How does a small helical protein hold on to a surface that is both greasy and charged? The target, a DUF2507 domain-containing protein from Lactobacillaceae, offers helices in which leucines, valines and aromatic rings lie among aspartates and arginines. Covering hydrocarbon is favorable, but stripping water from a charge is costly unless a suitable partner takes its place.

The target sequence is: MAKQNNENENEQINDEIDSAETSETQNDLTEKYFAVSVLRDFVLPDLLDKDTPELLYWAGKDLSRRLAIQDMNNLPGVFQNAGFGQLAITNQSKTSYKYQLSGPEVIQRFNLNNDKPEFSLEAGFISETAQNTIGAYCMGNFSLDLKNKTVNILIQIERN

The starting design, a 64-residue minibinder with three helices, is: MTAKELIDIAASGSPHADEIIEKFSRLEEKRKKMKAGDDYEENREEIIELITDLIIILIYLINN

A model of the two together, with the target as the first chain:
């Protein structure tokens, strides 16, 4: 990933501010994941209300374009680095790709959202990446597996 | 607790707090315009871009 190797953010601001502390680093990471969930799961849905799934889906497409993700094979690494979770393909056909999204990041979002977390952003991200890889229009959606606290993401391919 | 109060708490202490707060304020403004029907498609596109901006900042924070 370009962002993993570019910079100079070598210094991460928290790295420079808290360079002497190990337990504060762990608390800092916990706060960062909490802040992510607050924005994604409470603040944005409150503001966007009934339009939340649609607007997040299109933002996911926009994110794929801004990160310049051109190859579906790169998605698992990108998802890990983005803190979205562990992404694995579970089925592939000429008309669809199916993914499972899992891991501690995903479990936390189920736990913080009364088992109703929103994943339209991830569906949009994968659908746009698939569209650019395949060269055909792709649409994405998700469904929740409450028993396993995982997410199923379906990418439908419109070939013609 | 309001969405604004939640974002203020989440941004507190972050080196990107001012940027997050500014992007959220612009997002609120564009959402009001979108709901009012003023330049609906333009405001909708700006909302999408602002959401993406905020998500990118959060990805950066997780990796640092």

Every structure and outcome here is a computational prediction, and none comes from an experiment. Each variant is compared with the parent, meaning the best design so far.

What happens with p.Glu49Ala, in the binder's third helix, where Glu49 hydrogen-bonds through its backbone to target Arg66? Predicted affinity is essentially unchanged, and the parent stays. Alanine makes the same bond, which suggests that the acidic side chain adds little.

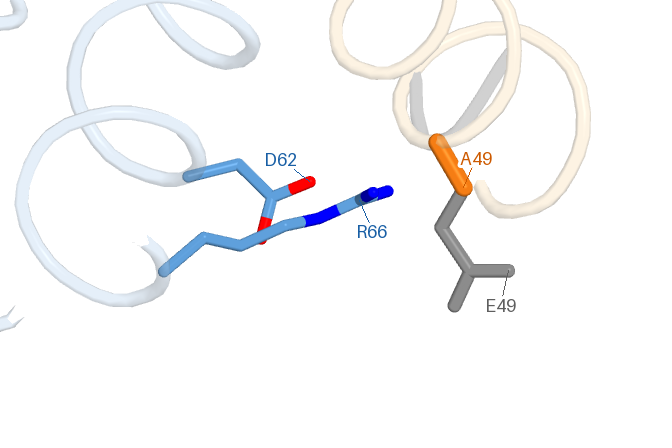
The binder mutation p.Glu49Ala, with the old side chain in gray, the new one in orange, and target Asp62 and Arg66 in blue. These views use one predicted model apiece and draw its polar contacts as dashes; a bond that most other predictions lack is treated as absent in the text.

How do p.Ile7Val, p.Ile55Leu and p.Tyr60Lys fare together? Binder Ile7 touches target Leu39 and Val43, Ile55 lies against target Arg40, Phe84 and Leu121, and Tyr60 has no lasting partner. The variant scores level with the parent and is set aside. The shorter Val7 loses its contacts, Leu55 meets target Leu39, Arg40 and Leu121, and Lys60 stays unengaged. The mutations appear tolerated, although opposing effects could cancel.

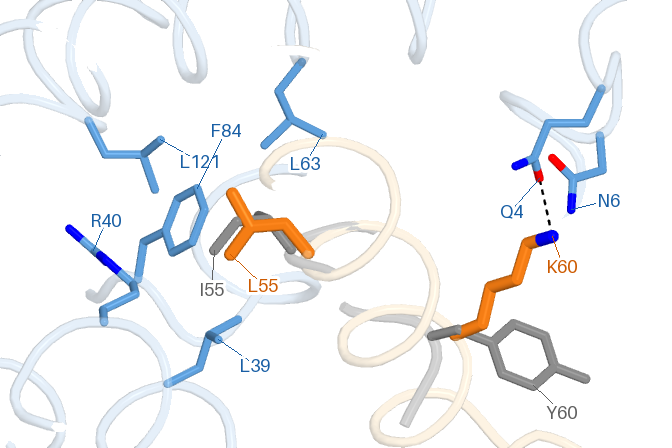
The binder mutations p.Ile55Leu and p.Tyr60Lys, with target residues including Leu39, Arg40, Phe84 and Leu121.

Does it matter where a side chain branches? In p.Ile59Leu, a binder residue touching target Leu63 and Ala82 becomes its isomer. The modelled interface neither improves nor deteriorates, so isoleucine remains. Leucine keeps only the Ala82 contact, implying some slack in the packing here.

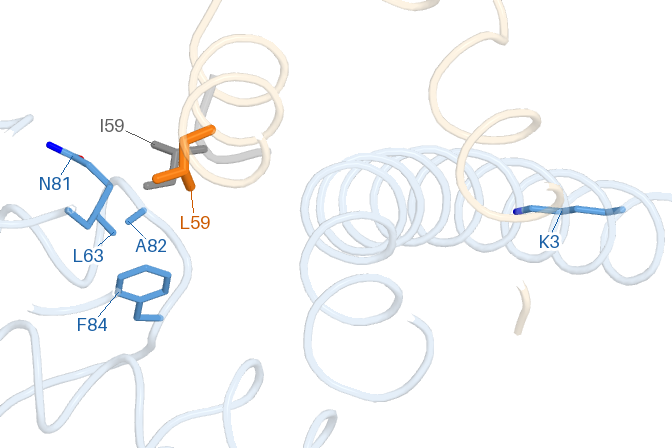
The binder mutation p.Ile59Leu, with target Leu63, Asn81, Ala82 and Phe84.

What does p.Asn64Ser do at the binder's tail, whose backbone hydrogen-bonds to target Lys32? Predicted affinity holds steady, and the mutation is not kept. Serine has no persistent contact with the target, so this terminal bond is probably worth little.

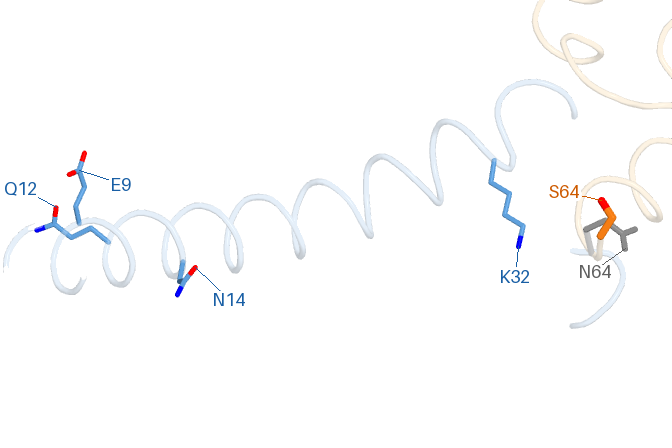
The binder mutation p.Asn64Ser, with target Glu9, Gln12, Asn14 and Lys32.

And if p.Asn64Thr replaces that same partner of target Lys32? This variant scores alongside the parent, which is retained. Threonine preserves the backbone bond that serine loses, yet the two fare alike, as might be expected at a chain end where water competes for hydrogen bonds.

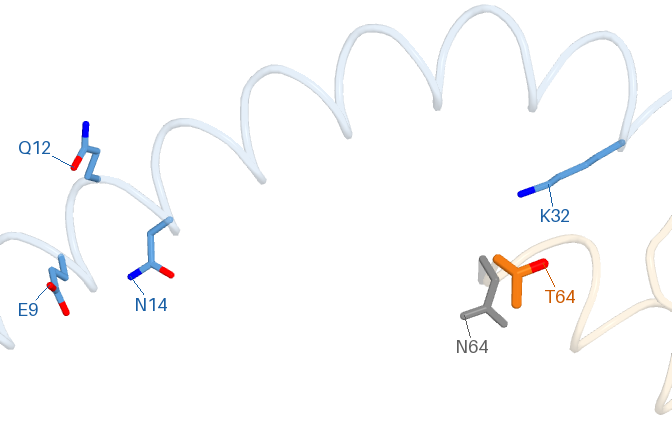
The binder mutation p.Asn64Thr, with target Glu9, Gln12, Asn14 and Lys32.

What comes of combining p.Pro15Glu, p.Leu61Ile and p.Asn64Ser? Binder Pro15 sits in a loop with no stable target contact, while the backbones of Leu61 and Asn64 bond to target Lys32. No appreciable change in binding is predicted, and the parent stands. Glu15 finds no partner, both backbone bonds are present, and Ile61 also leans on the lysine. Backbone bonds need no particular side chain, which may explain the tolerance.

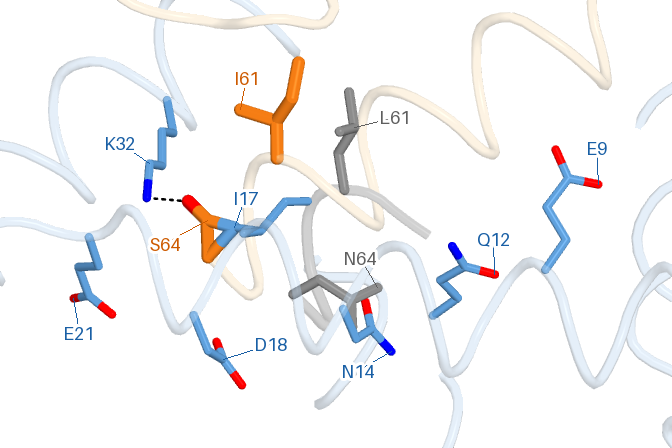
The binder mutations p.Asn64Ser and p.Leu61Ile, with target residues including Ile17, Asp18, Glu21 and Lys32.

What about p.Ala3Asn, which puts an amide in the binder's first helix where alanine touches target Val43? Predicted affinity rises, and this variant becomes the parent. Asn3 keeps the valine contact and also reaches target Asp46, forming a hydrogen bond. Elsewhere, binder Ala10 and Phe24 gain contact with target Leu39, and Phe24 with target Leu44, while binder Arg31 loses its packing against target Leu47. The gain belongs to this single mutation, and plausibly reflects its longer reach together with closer packing nearby.

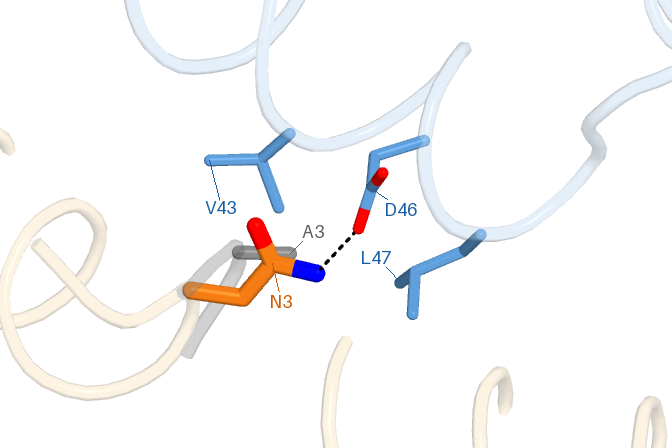
The binder mutation p.Ala3Asn, with target Val43, Asp46 and Leu47.

How does the new parent respond to p.Leu6Met, p.Leu27Lys and p.Asn64His? Binder Leu6 rests on target Val38 and Val43, Leu27 in the second helix covers target Leu47, and Asn64 only grazes target Lys32. The modelled interface deteriorates sharply, and the variant is dropped. Neither Met6 nor Lys27 holds a contact, His64 remains marginal, and binder residues 3, 7 and 10 each lose some packing. Given the tail's earlier tolerance, the leucine replacements are the likelier cause. A charged lysine is a poor cover for hydrocarbon, but its effect cannot be separated from that of methionine.

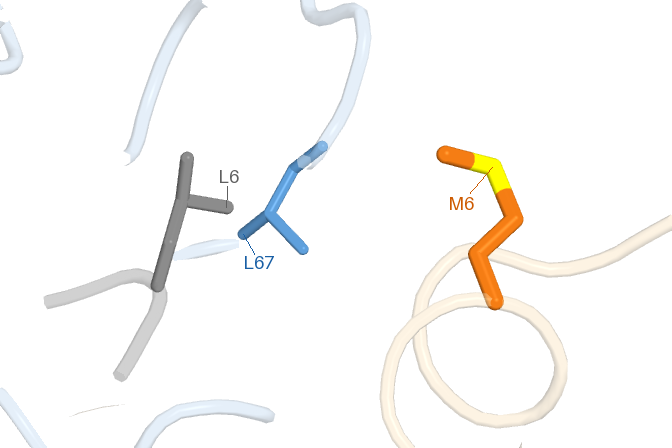
The binder mutation p.Leu6Met, with the old binder laid onto the new pose and target Leu67 drawn.

Where do p.Ala10Ser, p.Arg44Tyr and p.Ile62Met lead? Binder Ala10 touches target Ala35, Val38 and Leu39, Arg44 forms a salt bridge with target Glu54, and Ile62 meets target Tyr33 and Val36. Predicted affinity stays about the same, and none is carried forward. Ser10 gives up the Val38 contact, Tyr44 hydrogen-bonds to Glu54 and lies against target Leu55 and Trp58, and Met62 adds target Lys32. The new contacts may simply offset the lost salt bridge and packing lost elsewhere.

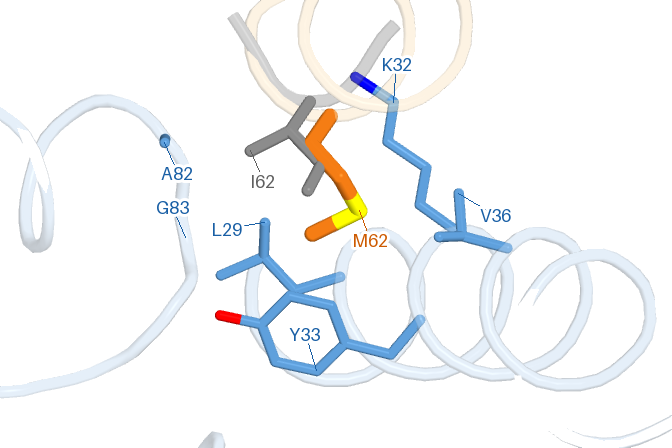
The binder mutation p.Ile62Met, with target residues including Lys32, Tyr33 and Val36.

Suppose two acids become hydrocarbons and a hydrocarbon becomes an amide: what do p.Glu28Leu, p.Asp53Val and p.Ile55Gln do? Binder Glu28 touches target Leu47, Asp53 pairs with target Arg66, and Ile55 nestles among target Arg40, Leu63 and Leu121. The combination is predicted to impair binding and is discarded. Leu28 and Val53 only brush the old partners. Gln55 hydrogen-bonds to target Arg40 and touches Phe84, but leaves both leucines. An amide in that oily setting may cost more than its bond repays, although this variant isolates no single cause.

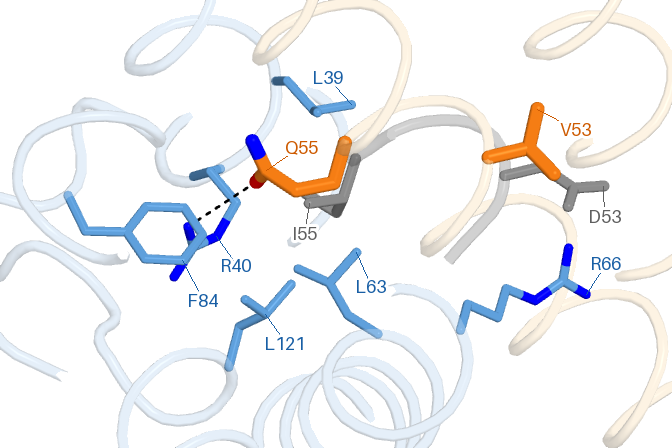
The binder mutations p.Ile55Gln and p.Asp53Val, with target residues including Arg40, Leu63, Arg66, Phe84 and Leu121.

What follows when p.Asn3Glu, p.Arg44Ala and p.Glu49Lys redistribute the binder's charges? Asn3 hydrogen-bonds to target Asp46 and touches Val43, Arg44 pairs with target Glu54, and the backbone of Glu49 bonds to target Arg66. Predicted affinity decreases, so the parent is kept. Glu3 brings its negative charge close to Asp46 and touches target Leu47 in place of Val43. Ala44 cannot form the salt bridge, and Lys49 merely skims target Asp62 and Arg66. Several polar interactions vanish together, and they may share the blame.

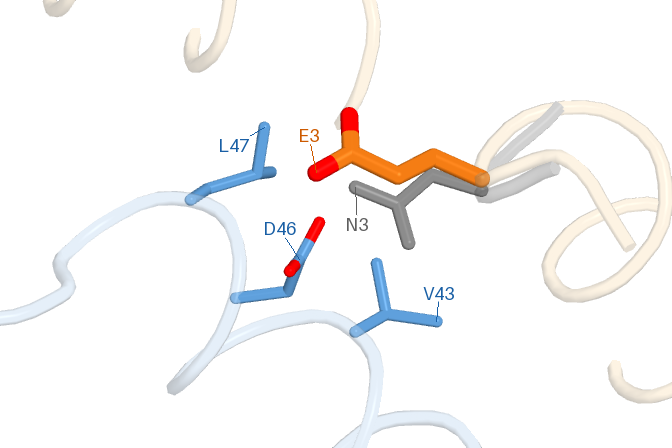
The binder mutation p.Asn3Glu, with target Val43, Asp46 and Leu47.

How does an amide fare near the end of the binder's third helix, where p.Ile62Gln replaces a neighbor of target Tyr33 and Val36? The variant scores about even with the parent and is not adopted. Glutamine makes only glancing contact with those residues and their surroundings, so close packing at this position seems dispensable.

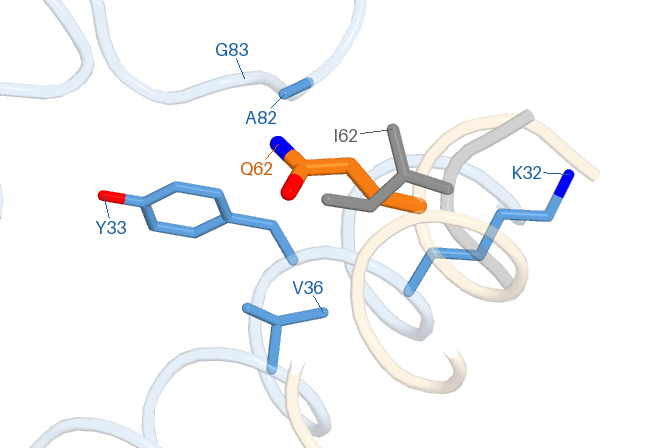
The binder mutation p.Ile62Gln, with the old binder laid onto the new pose and target Lys32, Tyr33, Val36, Ala82 and Gly83 drawn.

What should we expect from p.Phe24Trp, p.Glu49Gln and p.Ile55Leu? Phe24, in the binder's second helix, spans target Leu39, Val43, Leu44 and Leu47. Binder Glu49 has its backbone bond to target Arg66, and Ile55 contacts target Arg40, Leu63 and Leu121. The modelled interface improves, and all three mutations enter the parent. Trp24 covers the same patch with a larger ring, Gln49 has only faint contacts, and Leu55 adds target Leu39, though the first helix loses some packing. Earlier variants carrying Ala49 or Leu55 leave predicted affinity level, so tryptophan is a plausible contributor, but the gain belongs to the combination.

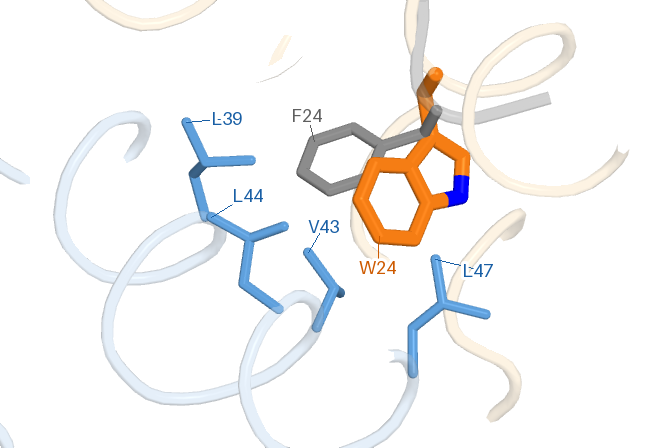
The binder mutation p.Phe24Trp, with target Leu39, Val43, Leu44 and Leu47.

What if p.Trp24Leu offers an aliphatic side chain to the aliphatic patch that tryptophan covers? Predicted affinity falls steeply, and tryptophan stays. Leu24 scarcely reaches target Leu39 and Val43 and loses Leu44 and Leu47 altogether. Hydrophobicity alone seems insufficient: phenylalanine and tryptophan both bridge this patch, probably because their rings are broad enough.

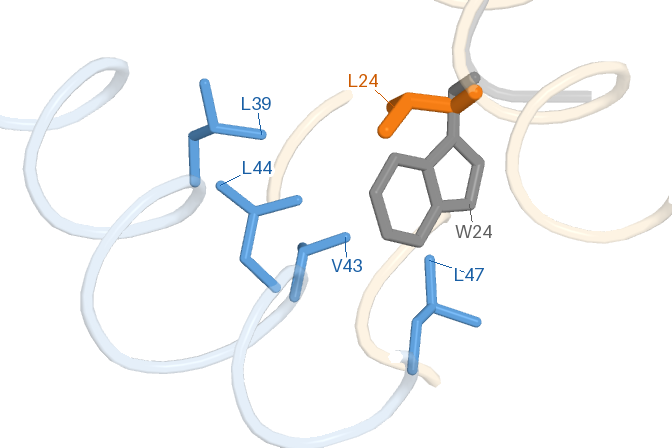
The binder mutation p.Trp24Leu, with target Leu39, Val43, Leu44 and Leu47.

How much does the salt bridge between binder Asp53 and target Arg66 matter when p.Asp53Val is made alone? Predicted affinity hardly moves, and the parent is unchanged. Valine has only slight contact with the arginine, so the bridge appears expendable, perhaps because pairing charges barely repays their loss of water. Although the parent differs, this shifts suspicion for the earlier decline with Val53 toward p.Ile55Gln or p.Glu28Leu.

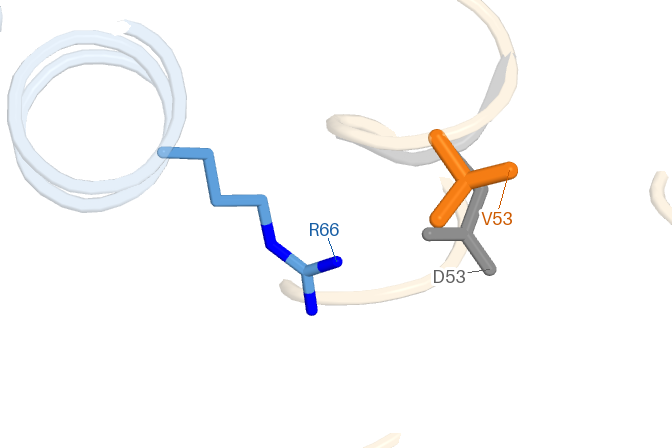
The binder mutation p.Asp53Val, with target Arg66.

What does p.Asn3Asp do, turning the binder amide that touches target Val43 and bonds to Asp46 into an acid? The variant scores on a par with the parent, which keeps asparagine. Asp3 still touches both residues, but lacks the hydrogen bond and places like charges close together. Thus neither that bond nor charge alone explains position 3. Size may matter more, since asparagine and aspartate reach both partners, whereas alanine misses Asp46 and glutamate, in its combined variant, misses Val43.

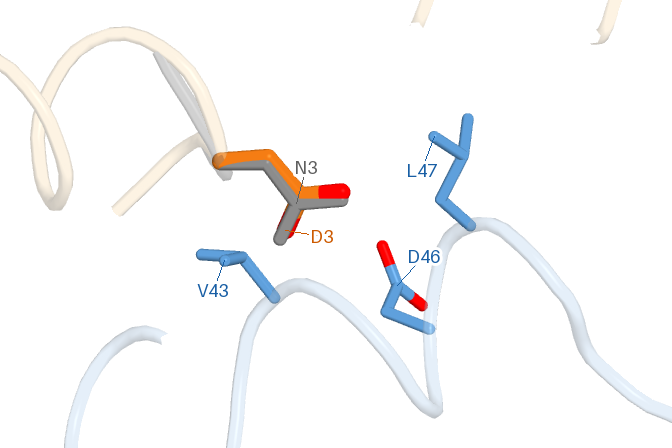
The binder mutation p.Asn3Asp, with target Val43, Asp46 and Leu47.

The best design overall carries p.Ala3Asn, p.Phe24Trp, p.Glu49Gln and p.Ile55Leu. It scores far above the starting design, and its interface is predicted with confidence.

Its sequence is: MTNKELIDIAASGSPHADEIIEKWSRLEEKRKKMKAGDDYEENREEIIQLITDLLIILIYLINN

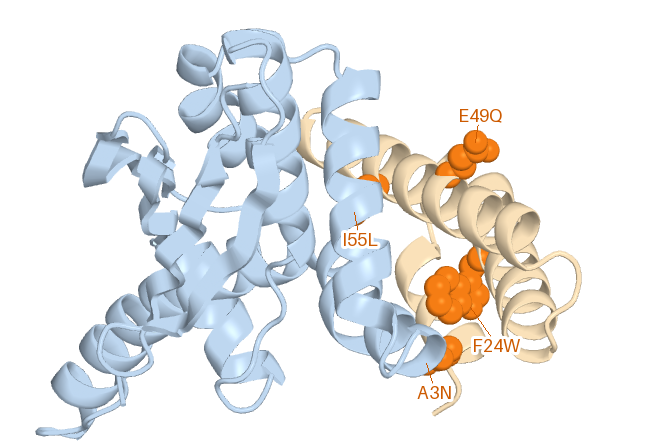
The whole final complex, with the target in pale blue, the binder in pale orange, and side chains that differ from the start as orange spheres.

So what does this target want? The predictions favor a broad aromatic ring at binder position 24, spanning target Leu39, Val43, Leu44 and Leu47, and an asparagine-sized residue at position 3 beside target Val43 and Asp46. On the weaker evidence of combined mutations, they favor leucines at binder positions 6 and 27 and leucine or isoleucine at 55. Binder Ile48, Ile51, Ile56 and Leu58 extend the modelled hydrophobic face, while Arg31 pairs with target Asp49 and Asp51, and Thr52 bonds to target Asp62, although no variant tests these positions.

Binder positions 49, 53, 59, 62 and 64 each tolerate the single replacements tried. The predictions argue most directly against shrinking the ring at 24 to leucine, and more tentatively against putting charged or polar groups at 27 and 55, or removing several polar interactions at once.